# A nanobody against YceD, swap by swap

The starting design was a 113-residue nanobody modelled against YceD, the large ribosomal RNA subunit accumulation protein of *Allopseudospirillum japonicum*. Every structure and binding effect here was computed, not measured.

Target: MFTEQLPLRVDPYKMAKAASEFQTSLSLADLTRVAELLTHTQGVLTLQLSFAIDPQGIRTISGHIQGEVEVLCQRCLQPMPWTLDSEFTWGIVHQDADAANLPRAYEPVVLEGEELELLPVLEDEVILSLPQAPYHKAGDCKLDLSQVHVEETASKAAPSKENPFSVLKKLKQKH

Starting nanobody: QVQLQESGGGLVQAGGSLRLSCAASGNIGGIVWMGWYRQAPGKEREFVAAIVGGTILLYADSVKGRFTISRDNAKNTVYLQMNSLKPEDTAVYYCASGGGSYWGQGTQVTVSS

Numbering runs sequentially along each chain, not by an antibody scheme. The nanobody's CDR1 lay along the target loop holding Thr39 and Thr41, with its Trp33 reaching target Gln78 and Pro79. CDR2 paired backbones with target His149, Glu151 and Thr153, while its side chains met hydrophobic target residues, including Leu72, Leu77 and Phe165. Each step altered the baseline, the best design up to then.

## Step 1: Threonine 55 to valine

In CDR2, Thr55 hydrogen-bonded to target Thr153 through its backbone. Swapping it for valine left computed binding about level, and threonine stayed. Valine kept the backbone pairing, though not the bond to the target's side chain. Its similar branched shape probably made it an adequate substitute.

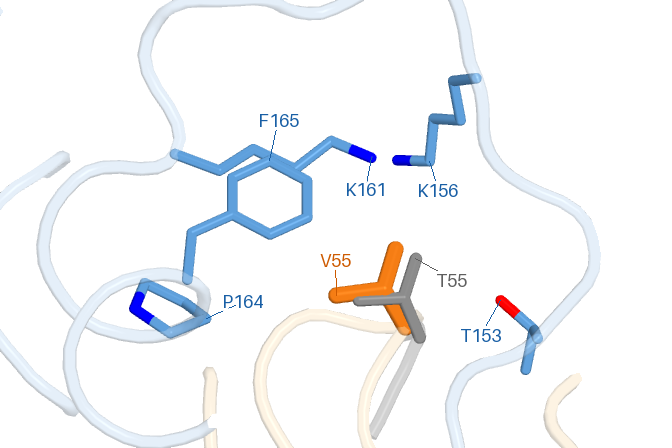
Threonine 55 to valine near target Thr153 and Phe165, with the old side chain gray, the new one orange and target residues blue. Each close-up shows one of several predicted models, with close polar atoms joined by dashes; the text follows the consensus of the predictions, so the two can differ.

## Step 2: Valine 32 to asparagine

Val32 in CDR1 rested on target Thr39 and paired with its backbone. With asparagine, computed binding went up, giving a new baseline. Asn32 kept those contacts, reached target Phe165 and hydrogen-bonded to the backbone of target Ala35 and Leu38. Its amide likely satisfied polar groups that valine could not.

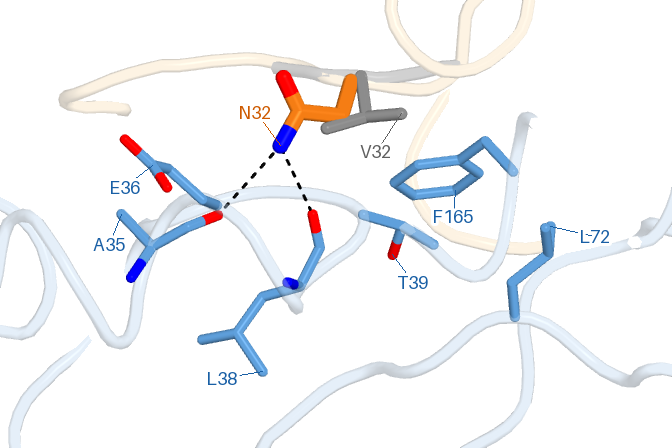
Valine 32 to asparagine among target Ala35, Leu38, Thr39 and Phe165.

## Step 3: Isoleucine 31 to leucine

Ile31 in CDR1 only grazed target Thr39 and His40. Leucine raised computed binding and was kept. The nanobody settled differently, with Leu31 against target Leu37 and Leu72 and backbone-paired with target Leu38, while Asn32 lost its side-chain bonds. Leucine's branching may have suited this hydrophobic patch, though the movement clouds the cause.

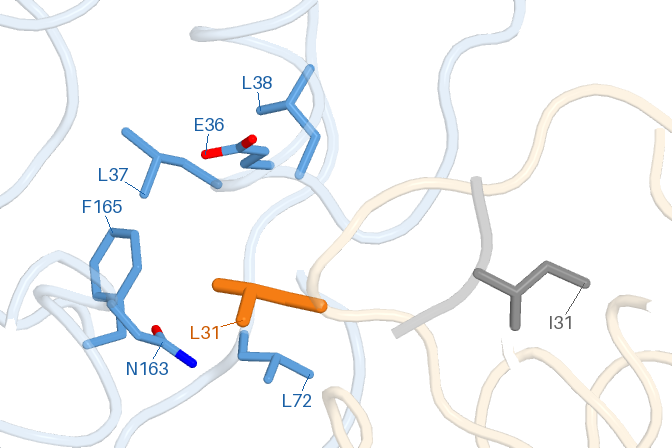
Isoleucine 31 to leucine near target Leu37, Leu38 and Leu72, with the old binder laid onto the new pose.

## Step 4: Glycine 30 to valine, tryptophan 33 to phenylalanine, glycine 54 to aspartate

In CDR1, Gly30 paired with the backbone of target Ala35 and Leu38, and Trp33 leaned on target Gln78. Gly54 in CDR2 brushed target Thr153. Computed binding went up, and all three swaps entered the baseline.

The nanobody moved again. Val30 now touched and hydrogen-bonded to target Thr41, while Phe33 paired with target Thr39 and met target Leu72 and Pro79. Asp54 stayed marginal. The smaller ring may have helped CDR1 seat, but no swap can be credited alone.

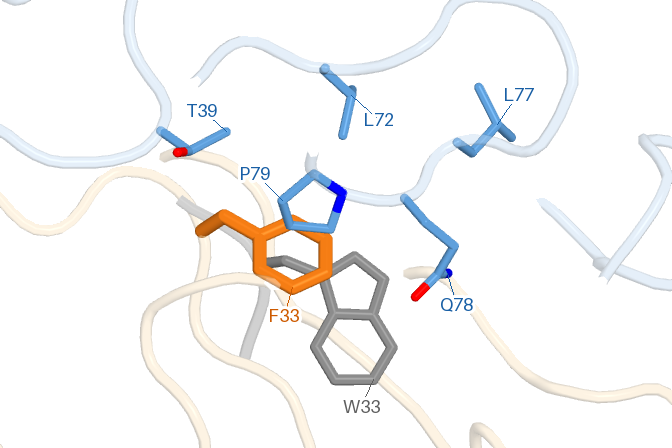
Tryptophan 33 to phenylalanine beside target Thr39, Leu72, Gln78 and Pro79.

## Step 5: Glycine 29 to serine

Gly29 in CDR1 lightly touched target Ala29, Thr41 and Gln42. Computed binding went down sharply with serine, so glycine remained. Ser29 met target Thr41 and bonded to target Gln42, but the binder's Val2 and Ile28 lost their backbone bonds to that glutamine. The new hydrogen bond seems to have displaced more useful ones.

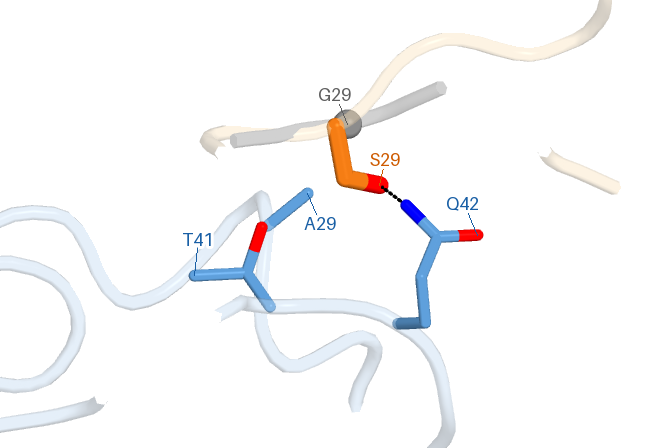
Glycine 29 to serine near target Ala29, Thr41 and Gln42.

## Step 6: Leucine 31 to tyrosine

By now Leu31 only skimmed target Thr39, His40 and Gln42. Tyrosine brought a steep fall in computed binding and was dropped. It lay against target His40 and bonded to target Gln42, while the binder's Val2 and Gly99 lost their bonds to target Gln42 and Glu70, respectively. The bulky ring probably disturbed its neighbours.

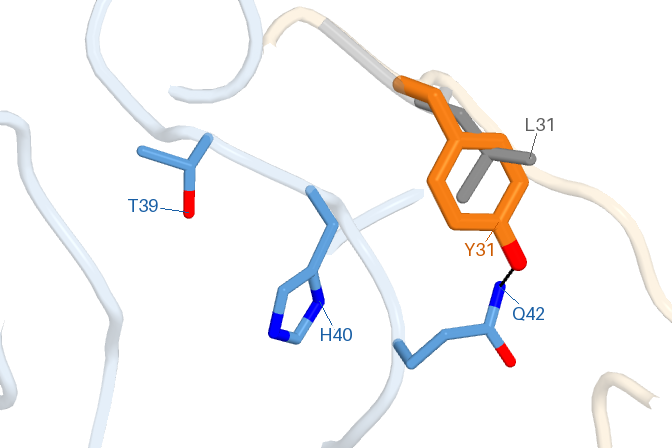
Leucine 31 to tyrosine beside target Thr39, His40 and Gln42.

## Step 7: Glycine 99 to arginine

The backbone of Gly99 in CDR3 hydrogen-bonded to target Glu70. With arginine, computed binding went far down, and the baseline stood. The variant could not be placed reliably. Although arginine can pair with glutamate, this close approach may require glycine's small size or flexibility.

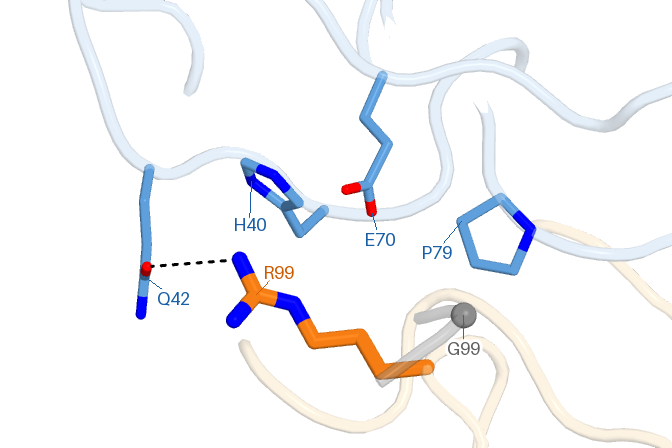
Glycine 99 to arginine near target His40, Glu70 and Pro79.

## Step 8: Leucine 58 to serine, tyrosine 59 to phenylalanine

In CDR2, Leu58 nestled against target Leu77, Val148 and Val150. Tyr59 paired with the backbone of target His149 and rested on target Glu151. Computed binding dropped heavily, and neither swap was kept. No dependable pose emerged. Stripping leucine from a hydrophobic patch is a plausible cause, but the lost tyrosine hydroxyl may also have mattered.

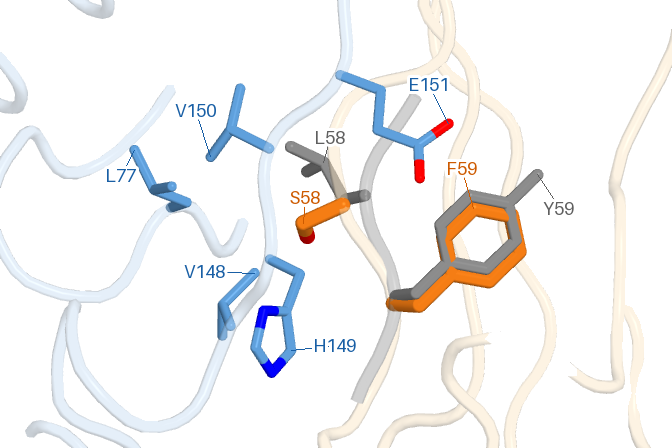
Leucine 58 to serine and tyrosine 59 to phenylalanine near target Leu77 and Val148 to Glu151, with the variant laid onto the earlier design's pose.

## Step 9: Isoleucine 28 to threonine, asparagine 32 to valine, phenylalanine 33 to tryptophan

In CDR1, Ile28 bonded through its backbone to target Gln42, Asn32 again bonded to target Ala35 and Leu38, and Phe33 met target Thr39, Leu72 and Pro79. Computed binding went down, so the baseline held.

Thr28 bonded to target Thr41, while the binder's Val30 lost its backbone pairing there. Val32 lacked the amide's bonds, and Trp33 left target Thr39 for Leu77 and Gln78. Restoring the starting residues at 32 and 33 probably cost something, though threonine's share is unknown.

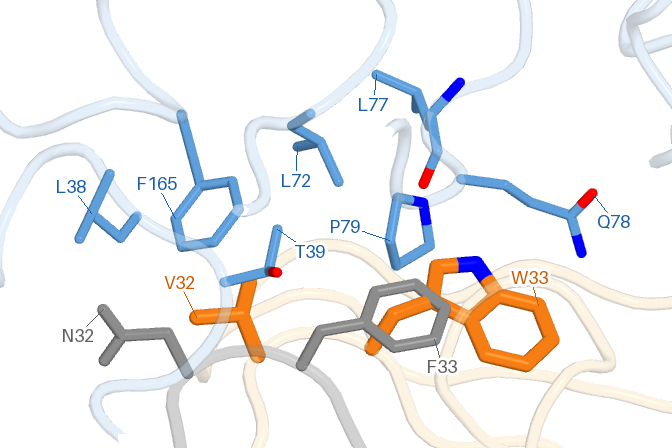
Phenylalanine 33 to tryptophan and asparagine 32 to valine near target Leu38, Thr39, Leu72 and Gln78.

## Step 10: Tyrosine 102 to arginine

Tyr102 in CDR3 lay against target His40 and Gln42. Arginine lowered computed binding and was discarded. It found no lasting partner, and the binder's Val2 lost its bond to target Gln42. A flat ring likely covers this surface better than a flexible, charged chain.

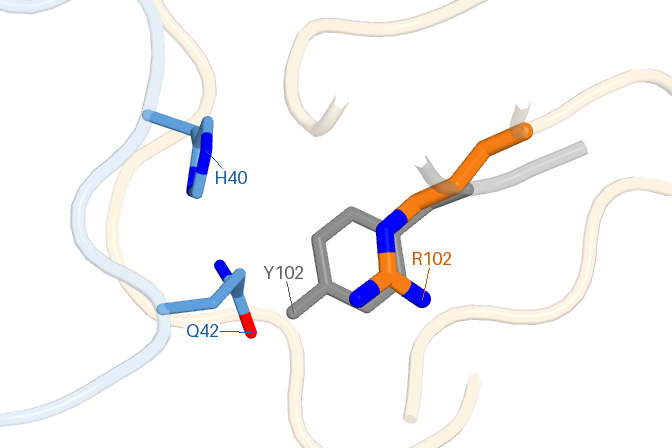
Tyrosine 102 to arginine beside target His40 and Gln42.

## Step 11: Asparagine 27 to histidine, glycine 29 to histidine

In CDR1, Asn27 bonded through its backbone to target Gln42, while Gly29 made only glancing contacts. Computed binding fell a long way, leaving the baseline unchanged. His29 touched and bonded to target Ala29, but binder positions 27 and 28 lost their bonds to target Gln42. As in step 5, a side chain at 29 may have distorted the loop, although His27 could share responsibility.

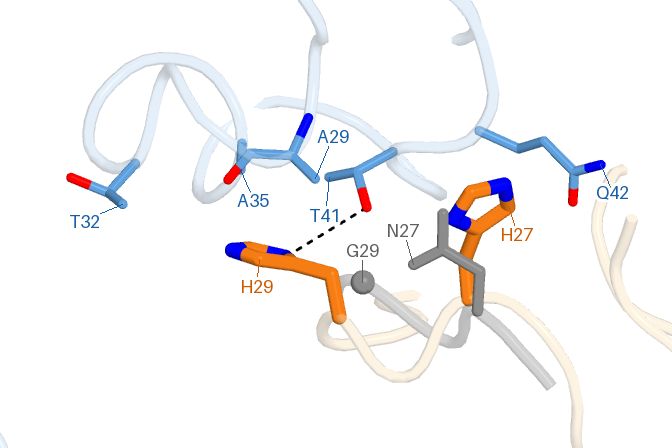
Glycine 29 and asparagine 27 to histidine near target Ala29, Thr41 and Gln42.

## Step 12: Serine 97 to glycine

Ser97 in CDR3 had just faint contact with target Thr39, His40 and Glu70. Computed binding went down steeply with glycine, and serine was retained. The complex had no trustworthy arrangement. The contacts do not explain this, though another glycine may have loosened an already glycine-rich loop.

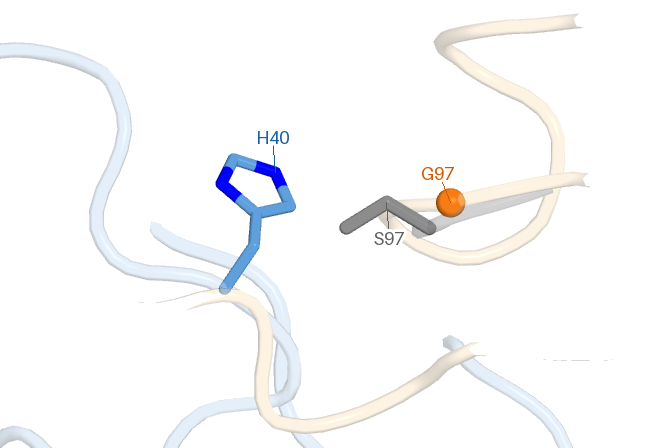
Serine 97 to glycine near target His40.

## Step 13: Valine 52 to isoleucine, isoleucine 56 to leucine

In CDR2, Val52 touched target Phe165, and Ile56 touched target Phe165 and Leu168. Together the swaps sent computed binding up and joined the baseline. Ile52 also reached target Leu72, Leu56 met target Phe165 and Lys169, and the binder's Thr55 gained a bond to target Asn163. Fuller hydrophobic packing is a likely reason, though neither swap was tested alone.

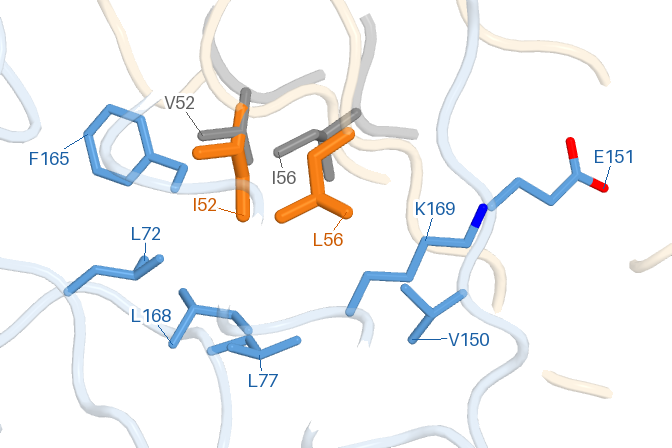
Isoleucine 56 to leucine and valine 52 to isoleucine near target Leu72, Phe165, Leu168 and Lys169.

## Step 14: Leucine 58 to valine

Leu58 still sat against target Leu77, Val148 and Val150. With valine, computed binding went down, so leucine stayed. The shorter side chain no longer reached target Val150. Read alongside step 8, this suggests that the patch needs length as well as hydrophobicity.

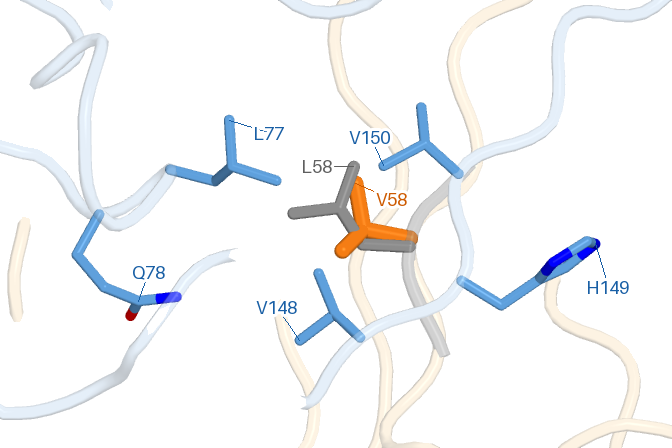
Leucine 58 to valine among target Leu77, Val148 and Val150.

## Step 15: Glycine 100 to glutamate

Gly100 in CDR3 had no persistent contact with the target. Computed binding rose with glutamate, which was kept. Glu100 found no regular partner either, so contacts do not explain the gain. Replacing glycine may have steadied the loop.

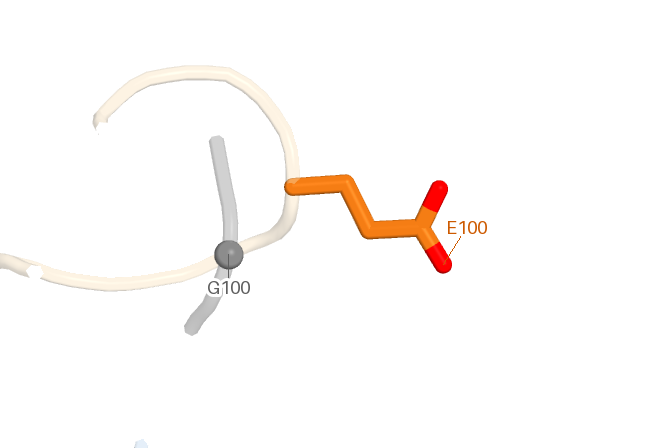
Glycine 100 to glutamate, with no target residue close enough to be drawn.

## The resulting design

The best design came from step 15 and carried Val30, Leu31, Asn32, Phe33, Ile52, Asp54, Leu56 and Glu100. Its computed binding was far above the start's, and its interface was predicted with confidence.

Final nanobody: QVQLQESGGGLVQAGGSLRLSCAASGNIGVLNFMGWYRQAPGKEREFVAAIIGDTLLLYADSVKGRFTISRDNAKNTVYLQMNSLKPEDTAVYYCASGGESYWGQGTQVTVSS

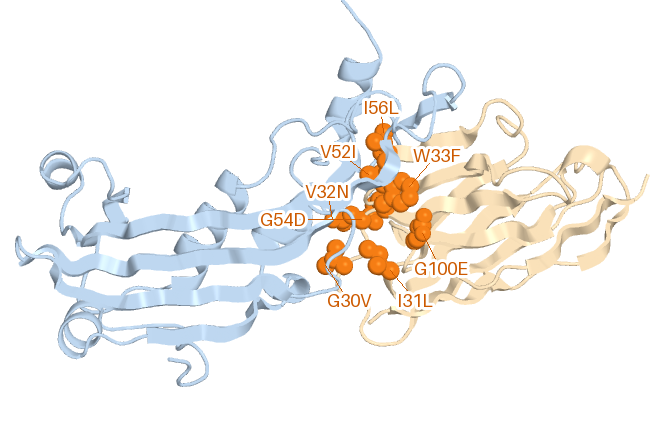
The whole final complex, with the target pale blue, the binder pale orange and side chains that differ from the start as orange spheres.

## What this target wants

The predictions favored a binder whose backbone follows target Thr39 to Gln42 on one side and target Gln147 to Thr153 on the other. In CDR1, they favored an amide at 32 for the backbone of target Ala35 and Leu38, and leucine at 31. Val30 and Phe33 served well, though neither was tested alone.

In CDR2, they favored hydrophobic side chains at 52 and 56 around target Phe165, and leucine's reach at 58 toward target Leu77 and Val148. In CDR3, they favored Ser97, Gly99, Glu100 and a tyrosine ring at 102 against target His40 and Gln42.

They disfavored side chains at binder position 29, tyrosine at 31, shorter residues at 58, glycine at 97 and arginine at 99 or 102. A new hydrogen bond was no assurance of better predicted binding when it came at the expense of the binder's backbone bonds to target Gln42.